Interviewer: The target is an IrrE N-terminal-like domain-containing protein from a marine sediment metagenome.

Its sequence is: MKIKVPPTIKVLSHTYNVRFDTKDLVANGAMGLTRHLHQEIILDGVNVPPSELNQTFLHELLHIVERHFCLKLGDDDIDRISEGMAVVLFDNLGIELDWSGIKEE

The starting antibody Fv, with each chain numbered sequentially, is: VH: EVQLVESGGGLVQPGGSLRLSCAASGFTFRKFYMSWVRQAPGKGLEWVSLIKRSGSSRYADSVKGRFIISRDNSKNTLYLQMNSLRAEDTAVYYCARNIGFNYFGVWGQGTTVTVSS VL: DIQLTQSPSFLSASVGDRVTITCRASQGIYKLLAWYQQKPGKAPKLLIYGASSLHSGVPSRFSGSGSGTEFKLTISSLQPEDFATYYCQQSYDPNSVTFGQGTRLEIK

Predicted complex (target, then binder):
């Protein structure tokens, strides 16, 4: 089942823009970044295999959920949850993310 | 300054064990995937293992079941426990900090492991 | 496993020459390819990642191109310090990282 990744993600009243940008991420050794003040989700669409891109997206979504639902997960638990959920969603349930709507900036 | 320093190499008999360490400094260690890459004398590069931030790991087929990668984020240290060593494990072992998923942006100078009778 | 085959395996060239090294993958790997330089007795150094992105601190005479199954590393004007062995590496397979066999570059 293919699901098109939307260019914006809305959580409660907050809208985050999804975009690719590899330059800043590589400089910090990161595969993704959530900027709460700028309301952006930034991903590496070039240097990350498709399966790792999907997992990284879950990781960044968890930061948004953590922030706006007042959770206290921390980076370590977010890493573990995103990896576990990727197994469930993408390896077991057969969900495929279609990134064709996300622009490189 | 970002720095990776390997230690723990040496001479060991076949079937023996060694534990390699890699001390990391100059960056936030817990935020990076880390890898071991080896090079046999006069040969090319061979990836050995990867450990993610979560602690989950991947191994080359040649070392699966014999080598265990681990990390201690409180000590900024990467480890490689090498068991059941064979002559073909003789190599310089490099610690590497990953960029992206599995590119190797920072390398240590390596530690030499020699497996010989 | 994804096999990477470099050509040529050995190259001799003069200072100032344009040099191109080719890496072929046994299957499509998108742009998930890196190039490394290794000088004798030293650790490898990342030159290019994502097929064409220059790593920090690498001279602009180095460039990379390609996608899918064929990739090239180009040195536009060879310098004496470029004597080294060059390796390509794919990062497409999350469970099996592989390197090319290497290309040894000698400079007169």
């Amino acid at each position: 089942m293919k699901i098109k990744v939307p260019p914006t993600i809305k959580v409660l009243s907050h809208t985050y823009n999804v975009r690719f940008d590899t330059k800043d991420l590589v400089a910090n050794g990161a595969m993704g970044l959530t900027r709460h003040l700028h309301q952006e989700i930034i991903l590496d669409g070039v240097n990350v295999p498709p399966s790792e891109l999907n997992q990284t997206f879950l990781h960044e979504l968890l930061h948004i959920v953590e922030r706006h639902f007042c959770l206290k997960l921390g980076d370590d638990d977010i890493d573990r949850i995103s990896e576990g959920m990727a197994v469930v969603l993408f390896d077991n349930l057969g969900i495929e993310l279609d990134w064709s709507g996300i622009k490189e900036e | 300054e970002v720095q990776l320093v390997e230690s723990g190499g040496g001479l060991v008999q076949p079937g023996g064990s060694l534990r390699l360490s890699c001390a990391a400094s100059g960056f936030t260690f817990r935020k990076f995937y880390m890898s071991w890459v080896r090079q046999a004398p006069g040969k090319g590069l061979e990836w050995v293992s990867l450990i993610k931030r979560s602690g989950s790991s991947r191994y080359a087929d040649s070392v699966k079941g014999r080598f265990i990668i681990s990390r201690d984020n409180s000590k900024n240290t990467l480890y490689l426990q090498m068991n059941s060593l064979r002559a073909e494990d003789t190599a310089v072992y490099y610690c590497a900090r990953n960029i992206g998923f599995n590119y190797f942006g920072v390398w240590g100078q390596g530690t030499t492991v020699t497996v010989s009778s | 496993d994804i096999q990477l085959t470099q050509s040529p395996s050995f190259l001799s060239a003069s200072v100032g020459d344009r040099v191109t090294i080719t890496c072929r993958a046994s299957q499509g790997i998108y742009k998930l390819l890196a190039w490394y330089q290794q000088k004798p007795g030293k650790a490898p150094k990342l030159l290019i990642y994502g097929a064409s992105s220059l790593h920090s601190g690498v001279p602009s005479r180095f460039s990379g191109s390609g996608s899918g199954t064929e990739f090239k590393l180009t040195i536009s004007s060879l310098q004496p310090e470029d004597f080294a062995t060059y390796y390509c590496q794919q990062s497409y397979d999350p469970n099996s990282v592989t390197f090319g066999q290497g290309t040894r570059l000698e400079i007169k």

All structures and binding changes here are computed predictions, not measurements.

What happens with heavy-chain isoleucine 99 to phenylalanine and light-chain leucine 32 to methionine?

Designer: The pair is predicted to weaken binding, so the starting design remains the incumbent. Heavy-chain Ile99, in CDR-H3, only grazes target Val26, while light-chain Leu32, in CDR-L1, rests against target Asn47, Val48 and Pro49. The variant cannot be placed reliably on the target, so contacts do not explain the loss.

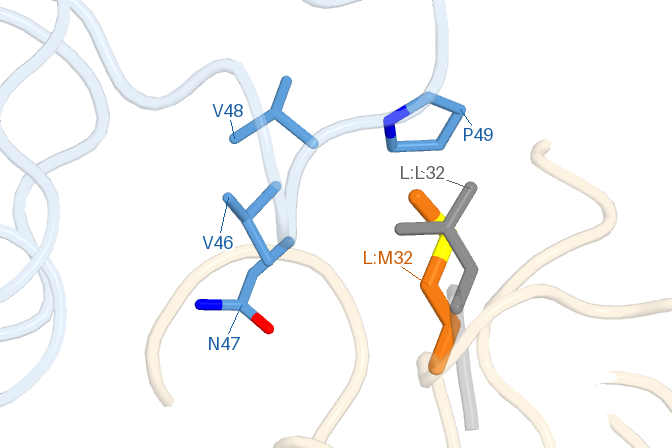
Light-chain leucine 32 to methionine near target Asn47, Val48 and Pro49, with the old side chain gray, the new one orange and target residues blue. These views use one predicted model apiece and draw its polar contacts as dashes; the text counts only contacts that most of the models share.

Interviewer: What about heavy-chain glycine 100 to leucine?

Designer: This is predicted to strengthen binding and becomes the incumbent. The CDR-H3 glycine hardly reaches target Met31 and Asn47, whereas leucine settles against target Val26 and Asn47, probably filling empty space with a nonpolar side chain. Nearby, heavy-chain Phe101 gains contact with target Val48, and heavy-chain Tyr103 hydrogen bonds to the backbone of target Asn47.

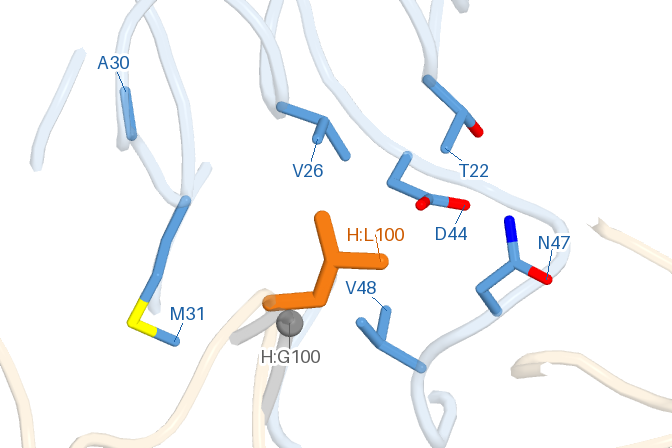
Heavy-chain glycine 100 to leucine, among target Val26, Met31 and Asn47.

Interviewer: And light-chain leucine 32 to valine?

Designer: It is predicted to strengthen binding, and it carries forward. Leucine spans target Asn47 to Pro49, while valine touches only Asn47. Heavy-chain Tyr103 shifts its hydrogen bond to that asparagine's side chain, light-chain Tyr49 loses touch with it, and light-chain Pro94 meets target Pro49. The shorter side chain may let its neighbors fit the target loop better.

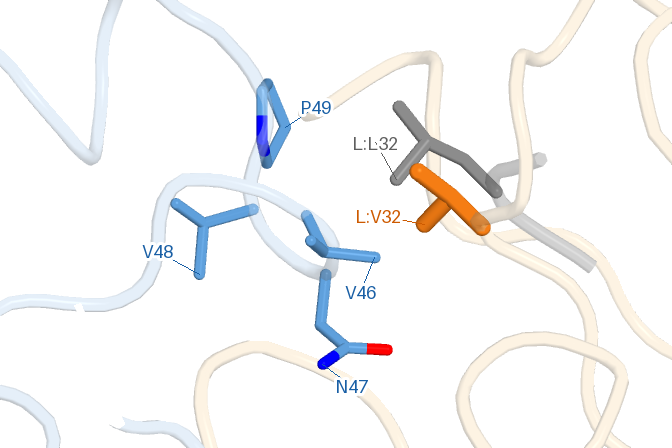
Light-chain leucine 32 to valine, beside target Val46 through Pro49.

Interviewer: How does heavy-chain arginine 53 to lysine fare with light-chain tyrosine 30 to asparagine?

Designer: Together they are predicted to strengthen binding, so both join the incumbent. In CDR-H2, lysine keeps the positive charge, along with arginine's packing and salt bridge to target Asp79. Light-chain position 30, in CDR-L1, has no lasting target contact either way, and heavy-chain Lys52 loses a hydrogen bond to target Gln55. These contacts do not explain the gain, and neither mutation can take the credit alone.

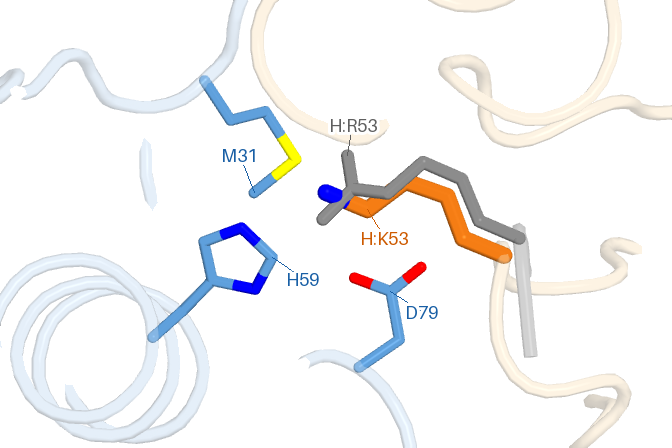
Heavy-chain arginine 53 to lysine, with target Met31, His59 and Asp79.

Interviewer: What comes of heavy-chain tyrosine 103 to proline plus light-chain serine 91 to threonine?

Designer: That variant is predicted to weaken binding greatly and is dropped. In the incumbent, heavy-chain Tyr103 in CDR-H3 lies against target Asn47 and hydrogen bonds to it, while light-chain Ser91 in CDR-L3 brushes target Pro49. No dependable pose emerges for the variant. Proline cannot supply that bond and may distort the loop, though the threonine could also contribute.

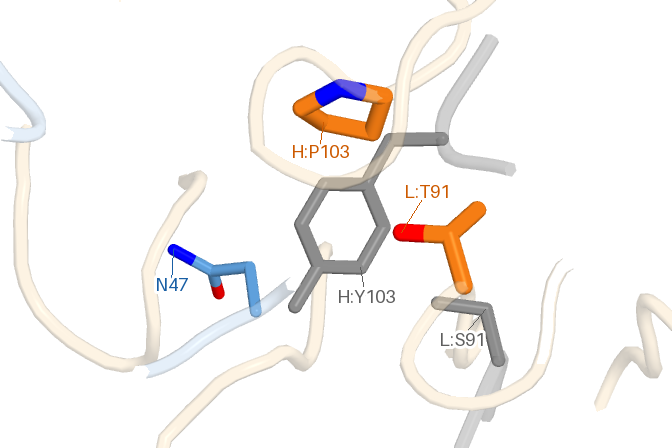
Heavy-chain tyrosine 103 to proline and light-chain serine 91 to threonine, laid onto the earlier design's pose near target Asn47.

Interviewer: And two heavy-chain mutations, leucine 100 to isoleucine and phenylalanine 101 to leucine?

Designer: They are predicted to weaken binding sharply, so the incumbent stands. Its heavy-chain Leu100 contacts target Thr22, Val26 and Asn47, and its Phe101 contacts target Pro49 and Glu52. The variant's placement is uncertain. Both replacements remain nonpolar, which suggests that shape matters at one or both positions.

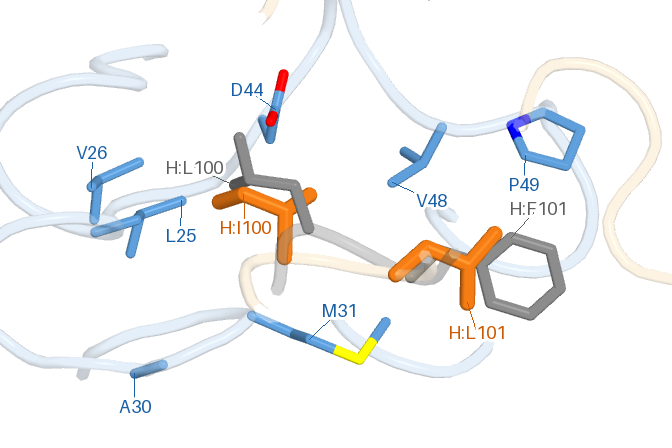
Heavy-chain leucine 100 to isoleucine and phenylalanine 101 to leucine, near target Val26, Met31 and Pro49.

Interviewer: What does heavy-chain leucine 100 to methionine do?

Designer: It is predicted to weaken binding substantially and is not kept. Methionine touches target Asp44 and Asn47 but gives up Thr22 and Val26. Some contacts appear elsewhere, including a salt bridge from heavy-chain Lys52 to target Glu83. However, heavy-chain Arg30 loses its bridge to target Asp75, heavy-chain Tyr103 loses its hydrogen bond, and light-chain Pro94 leaves target Pro49. The longer, unbranched side chain may shift how the antibody sits.

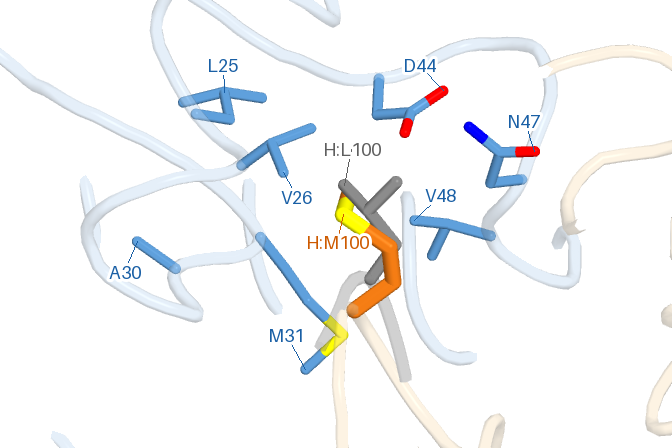
Heavy-chain leucine 100 to methionine, with target Val26, Asp44 and Asn47.

Interviewer: How about heavy-chain lysine 53 to threonine?

Designer: Predicted binding is essentially unchanged, and lysine stays. Threonine replaces the packing and salt bridge at target Asp79 with a hydrogen bond. A neutral polar partner seems to serve that aspartate about as well as a charged one.

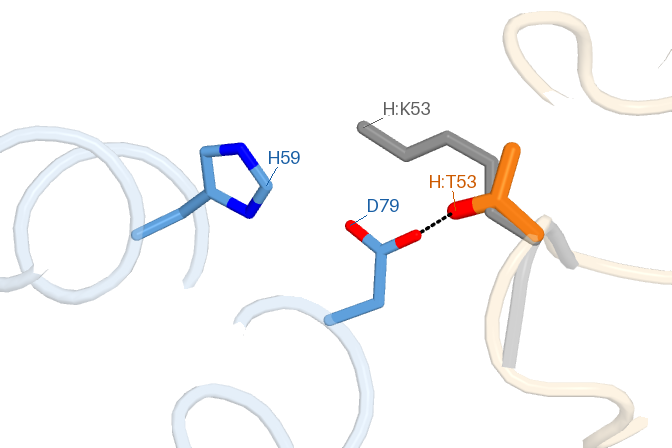
Heavy-chain lysine 53 to threonine, beside target His59 and Asp79.

Interviewer: What follows from light-chain valine 32 to leucine with light-chain histidine 55 to glutamine?

Designer: The combination is predicted to weaken binding greatly, so neither is retained. Leucine adds target Val48 to the existing Asn47 contact, while light-chain position 55, in CDR-L2, makes no consistent contact before or after. The loss agrees with the earlier preference for valine, although the glutamine's share is unknown.

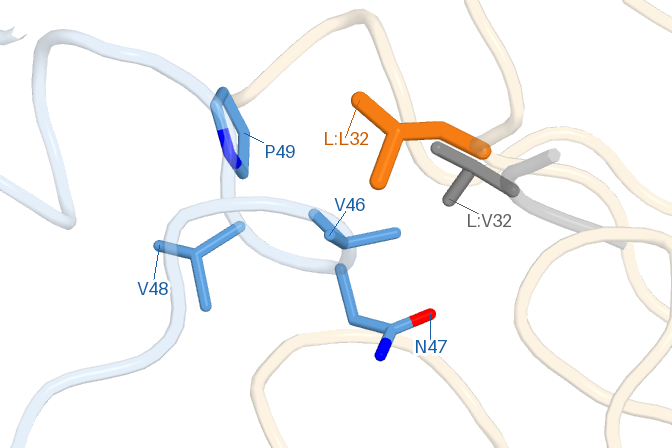
Light-chain valine 32 to leucine, near target Asn47 and Val48.

Interviewer: And heavy-chain serine 56 to tyrosine?

Designer: This one is predicted to weaken binding, and serine stays. The CDR-H2 serine hydrogen bonds to target Glu83, whereas tyrosine simply leans on it. Heavy-chain Ser54 also loses its bond to that glutamate. Although heavy-chain Lys52 gains polar contacts with target Gln55 and Glu83, small hydroxyl side chains appear to suit this carboxylate better than a bulky ring.

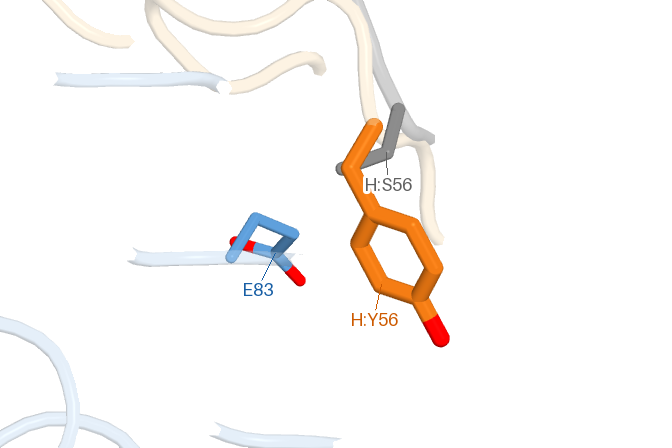
Heavy-chain serine 56 to tyrosine, next to target Glu83.

Interviewer: What about heavy-chain serine 56 to glycine together with light-chain valine 32 to leucine?

Designer: These are predicted to weaken binding sharply, leaving the incumbent in place. Glycine has no hydroxyl to bond with target Glu83 and scarcely reaches it. Leucine again touches target Asn47 and Val48, and light-chain Pro94 loses target Pro49. Heavy-chain Lys52 gains a salt bridge to target Glu83, apparently without compensating. Either mutation could be responsible.

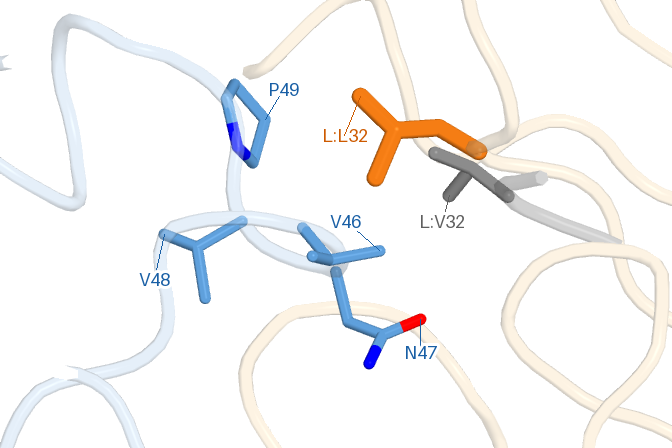
Light-chain valine 32 to leucine, alongside target Val46 through Pro49.

Interviewer: How does heavy-chain tyrosine 33 to histidine turn out?

Designer: It is predicted to weaken binding by a wide margin and is set aside. The CDR-H1 tyrosine lies against target Met31 and hydrogen bonds to target Glu52. Histidine keeps the methionine contact but loses the bond, plausibly because it cannot reach as far as the tyrosine hydroxyl.

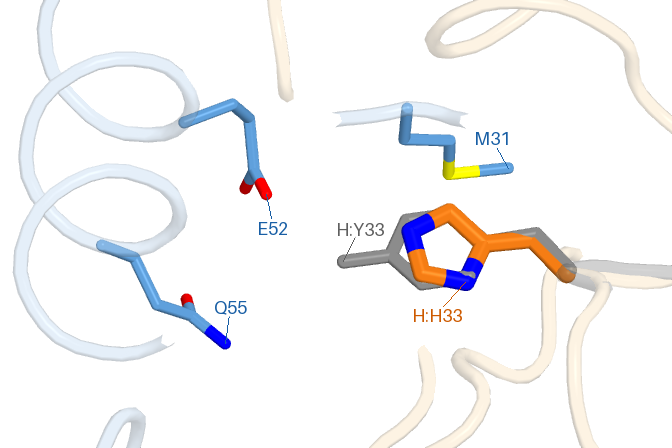
Heavy-chain tyrosine 33 to histidine, with target Met31, Glu52 and Gln55.

Interviewer: And heavy-chain phenylalanine 101 to valine with light-chain glycine 50 to leucine?

Designer: This pair is predicted to weaken binding greatly, and neither carries forward. The incumbent's phenylalanine covers target Pro49 and Glu52, and its CDR-L2 glycine just skims target Asn47. Valine may be too short, or leucine may crowd the asparagine, but without a trustworthy pose both ideas are guesses.

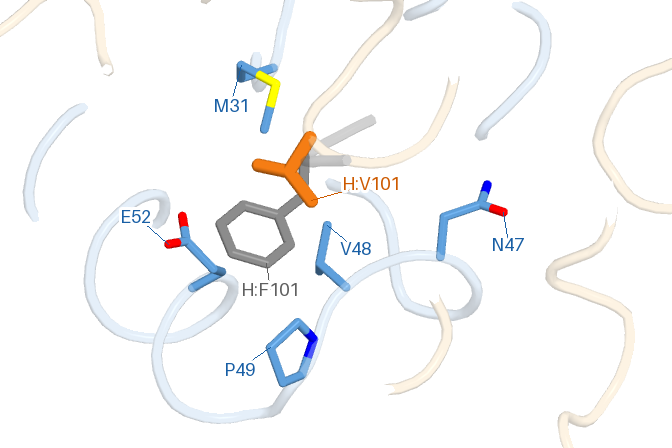
Heavy-chain phenylalanine 101 to valine, near target Val48, Pro49 and Glu52.

Interviewer: What about heavy-chain phenylalanine 101 to leucine by itself?

Designer: Alone, it is predicted to weaken binding substantially, so the incumbent holds. Leucine still meets target Pro49 and Glu52. Heavy-chain Ile99 gains target Val26, and heavy-chain Leu100 loses target Thr22. Those modest shifts do not account for so large a drop, but this mutation could be enough to explain the earlier loss when it is paired with heavy-chain Ile100.

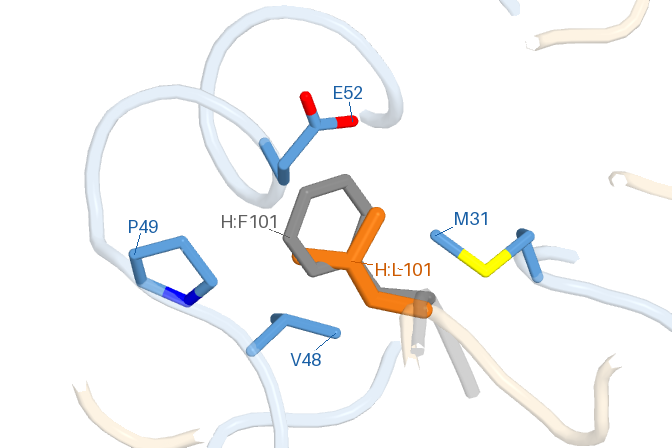
Heavy-chain phenylalanine 101 to leucine, among target Met31, Pro49 and Glu52.

Interviewer: What happens with light-chain tyrosine 49 to valine?

Designer: The mutation is predicted to weaken binding sharply, and tyrosine remains. Although it belongs to the framework, this tyrosine presses against target Val26. Valine loses that contact and only grazes target Asn47. Heavy-chain Ile99 picks up target Val26, and light-chain Gly50 forms a backbone hydrogen bond with target Asn47, but these seem a poor substitute for the ring's reach.

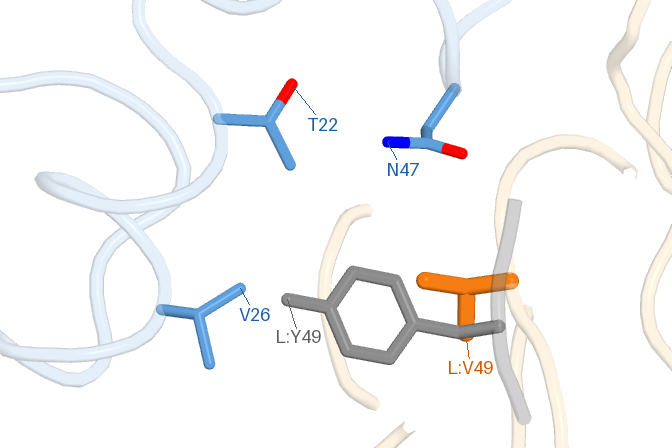
Light-chain tyrosine 49 to valine, with target Thr22, Val26 and Asn47.

Interviewer: And heavy-chain tyrosine 33 to tryptophan?

Designer: Tryptophan is predicted to weaken binding greatly and is not adopted. Like histidine, it preserves contact with target Met31 and loses the hydrogen bond to target Glu52. A smaller and a larger ring now share that loss, suggesting that the position of tyrosine's hydroxyl is what matters.

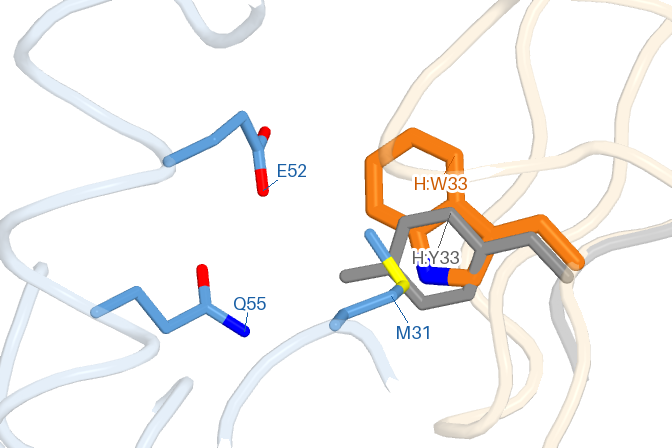
Heavy-chain tyrosine 33 to tryptophan, beside target Met31, Glu52 and Gln55.

Interviewer: How does heavy-chain tyrosine 103 to phenylalanine fare?

Designer: It is predicted to weaken binding severely, so the incumbent is unchanged. Removing just the hydroxyl eliminates the hydrogen bond to target Asn47, and the ring keeps only a glancing contact there. New contacts elsewhere, with target Val46, Val48 and Gln55, do not make up for it. The bond probably helps hold the ring against the target loop.

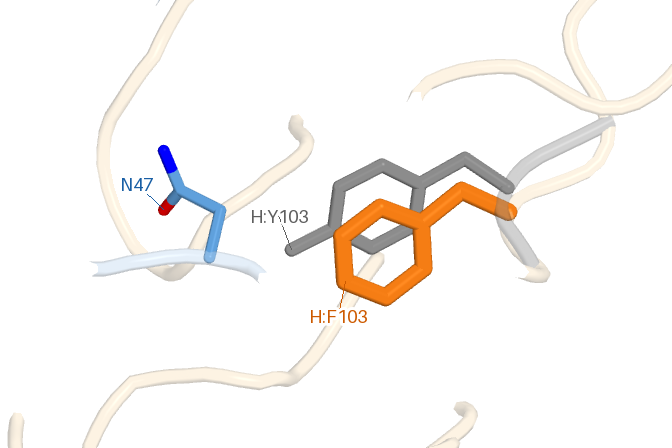
Heavy-chain tyrosine 103 to phenylalanine, next to target Asn47.

Interviewer: What about heavy-chain phenylalanine 101 to isoleucine?

Designer: Isoleucine is predicted to strengthen binding, and this variant becomes the incumbent. It keeps target Glu52 and trades Pro49 for Val48. Along the heavy chain, Ile99 gains target Val26, Leu100 moves from target Thr22 and Val26 to Met31, and Asn102 hydrogen bonds to the backbone of target Asn47. Leucine is the same size and fares poorly at this position, so isoleucine's branching near the backbone may be what helps CDR-H3 settle. Valine branches similarly, but it is shorter and appears only alongside another mutation.

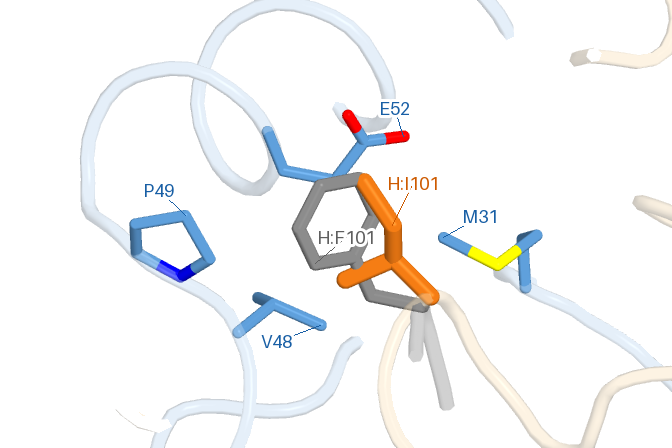
Heavy-chain phenylalanine 101 to isoleucine, among target Met31, Val48, Pro49 and Glu52.

Interviewer: Which design is best overall?

Designer: This incumbent, which is predicted to bind far more strongly than the start and has a confidently modelled interface. Its heavy chain carries arginine 53 to lysine, glycine 100 to leucine and phenylalanine 101 to isoleucine. Its light chain carries tyrosine 30 to asparagine and leucine 32 to valine.

Its sequence is: VH: EVQLVESGGGLVQPGGSLRLSCAASGFTFRKFYMSWVRQAPGKGLEWVSLIKKSGSSRYADSVKGRFIISRDNSKNTLYLQMNSLRAEDTAVYYCARNILINYFGVWGQGTTVTVSS VL: DIQLTQSPSFLSASVGDRVTITCRASQGINKVLAWYQQKPGKAPKLLIYGASSLHSGVPSRFSGSGSGTEFKLTISSLQPEDFATYYCQQSYDPNSVTFGQGTRLEIK

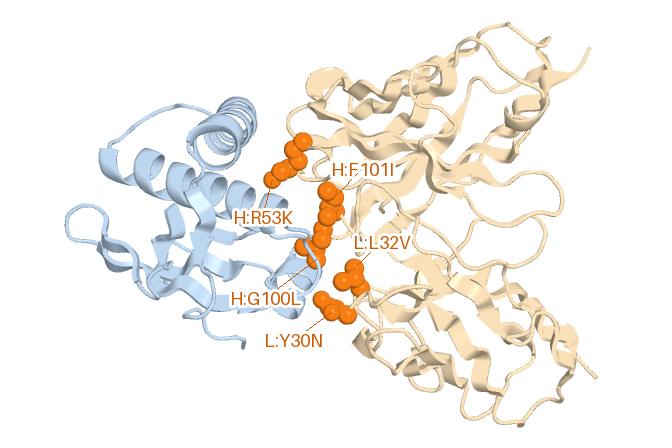
The whole final complex, with the target pale blue, the antibody pale orange and side chains that differ from the start as orange spheres.

Interviewer: So what does this target want from a binder?

Designer: The predictions favor closely fitted nonpolar side chains around target Met31, Asn47 and Val48: leucine at heavy-chain 100, isoleucine at heavy-chain 101 and a compact valine at light-chain 32. They also favor tyrosines, with heavy-chain Tyr33 bonding to target Glu52, heavy-chain Tyr103 bonding to target Asn47, and light-chain Tyr49 reaching target Val26.

At the acidic helix, they favor polar partners: heavy-chain Ser54 and Ser56 for target Glu83, and lysine or threonine at heavy-chain 53 for target Asp79.

They argue against removing the bonding hydroxyls, shrinking light-chain Tyr49, or adding bulk at heavy-chain 56 or light-chain 32. They also caution against treating similar nonpolar residues as interchangeable in CDR-H3, where methionine at 100 and leucine at 101 are each predicted to weaken binding greatly.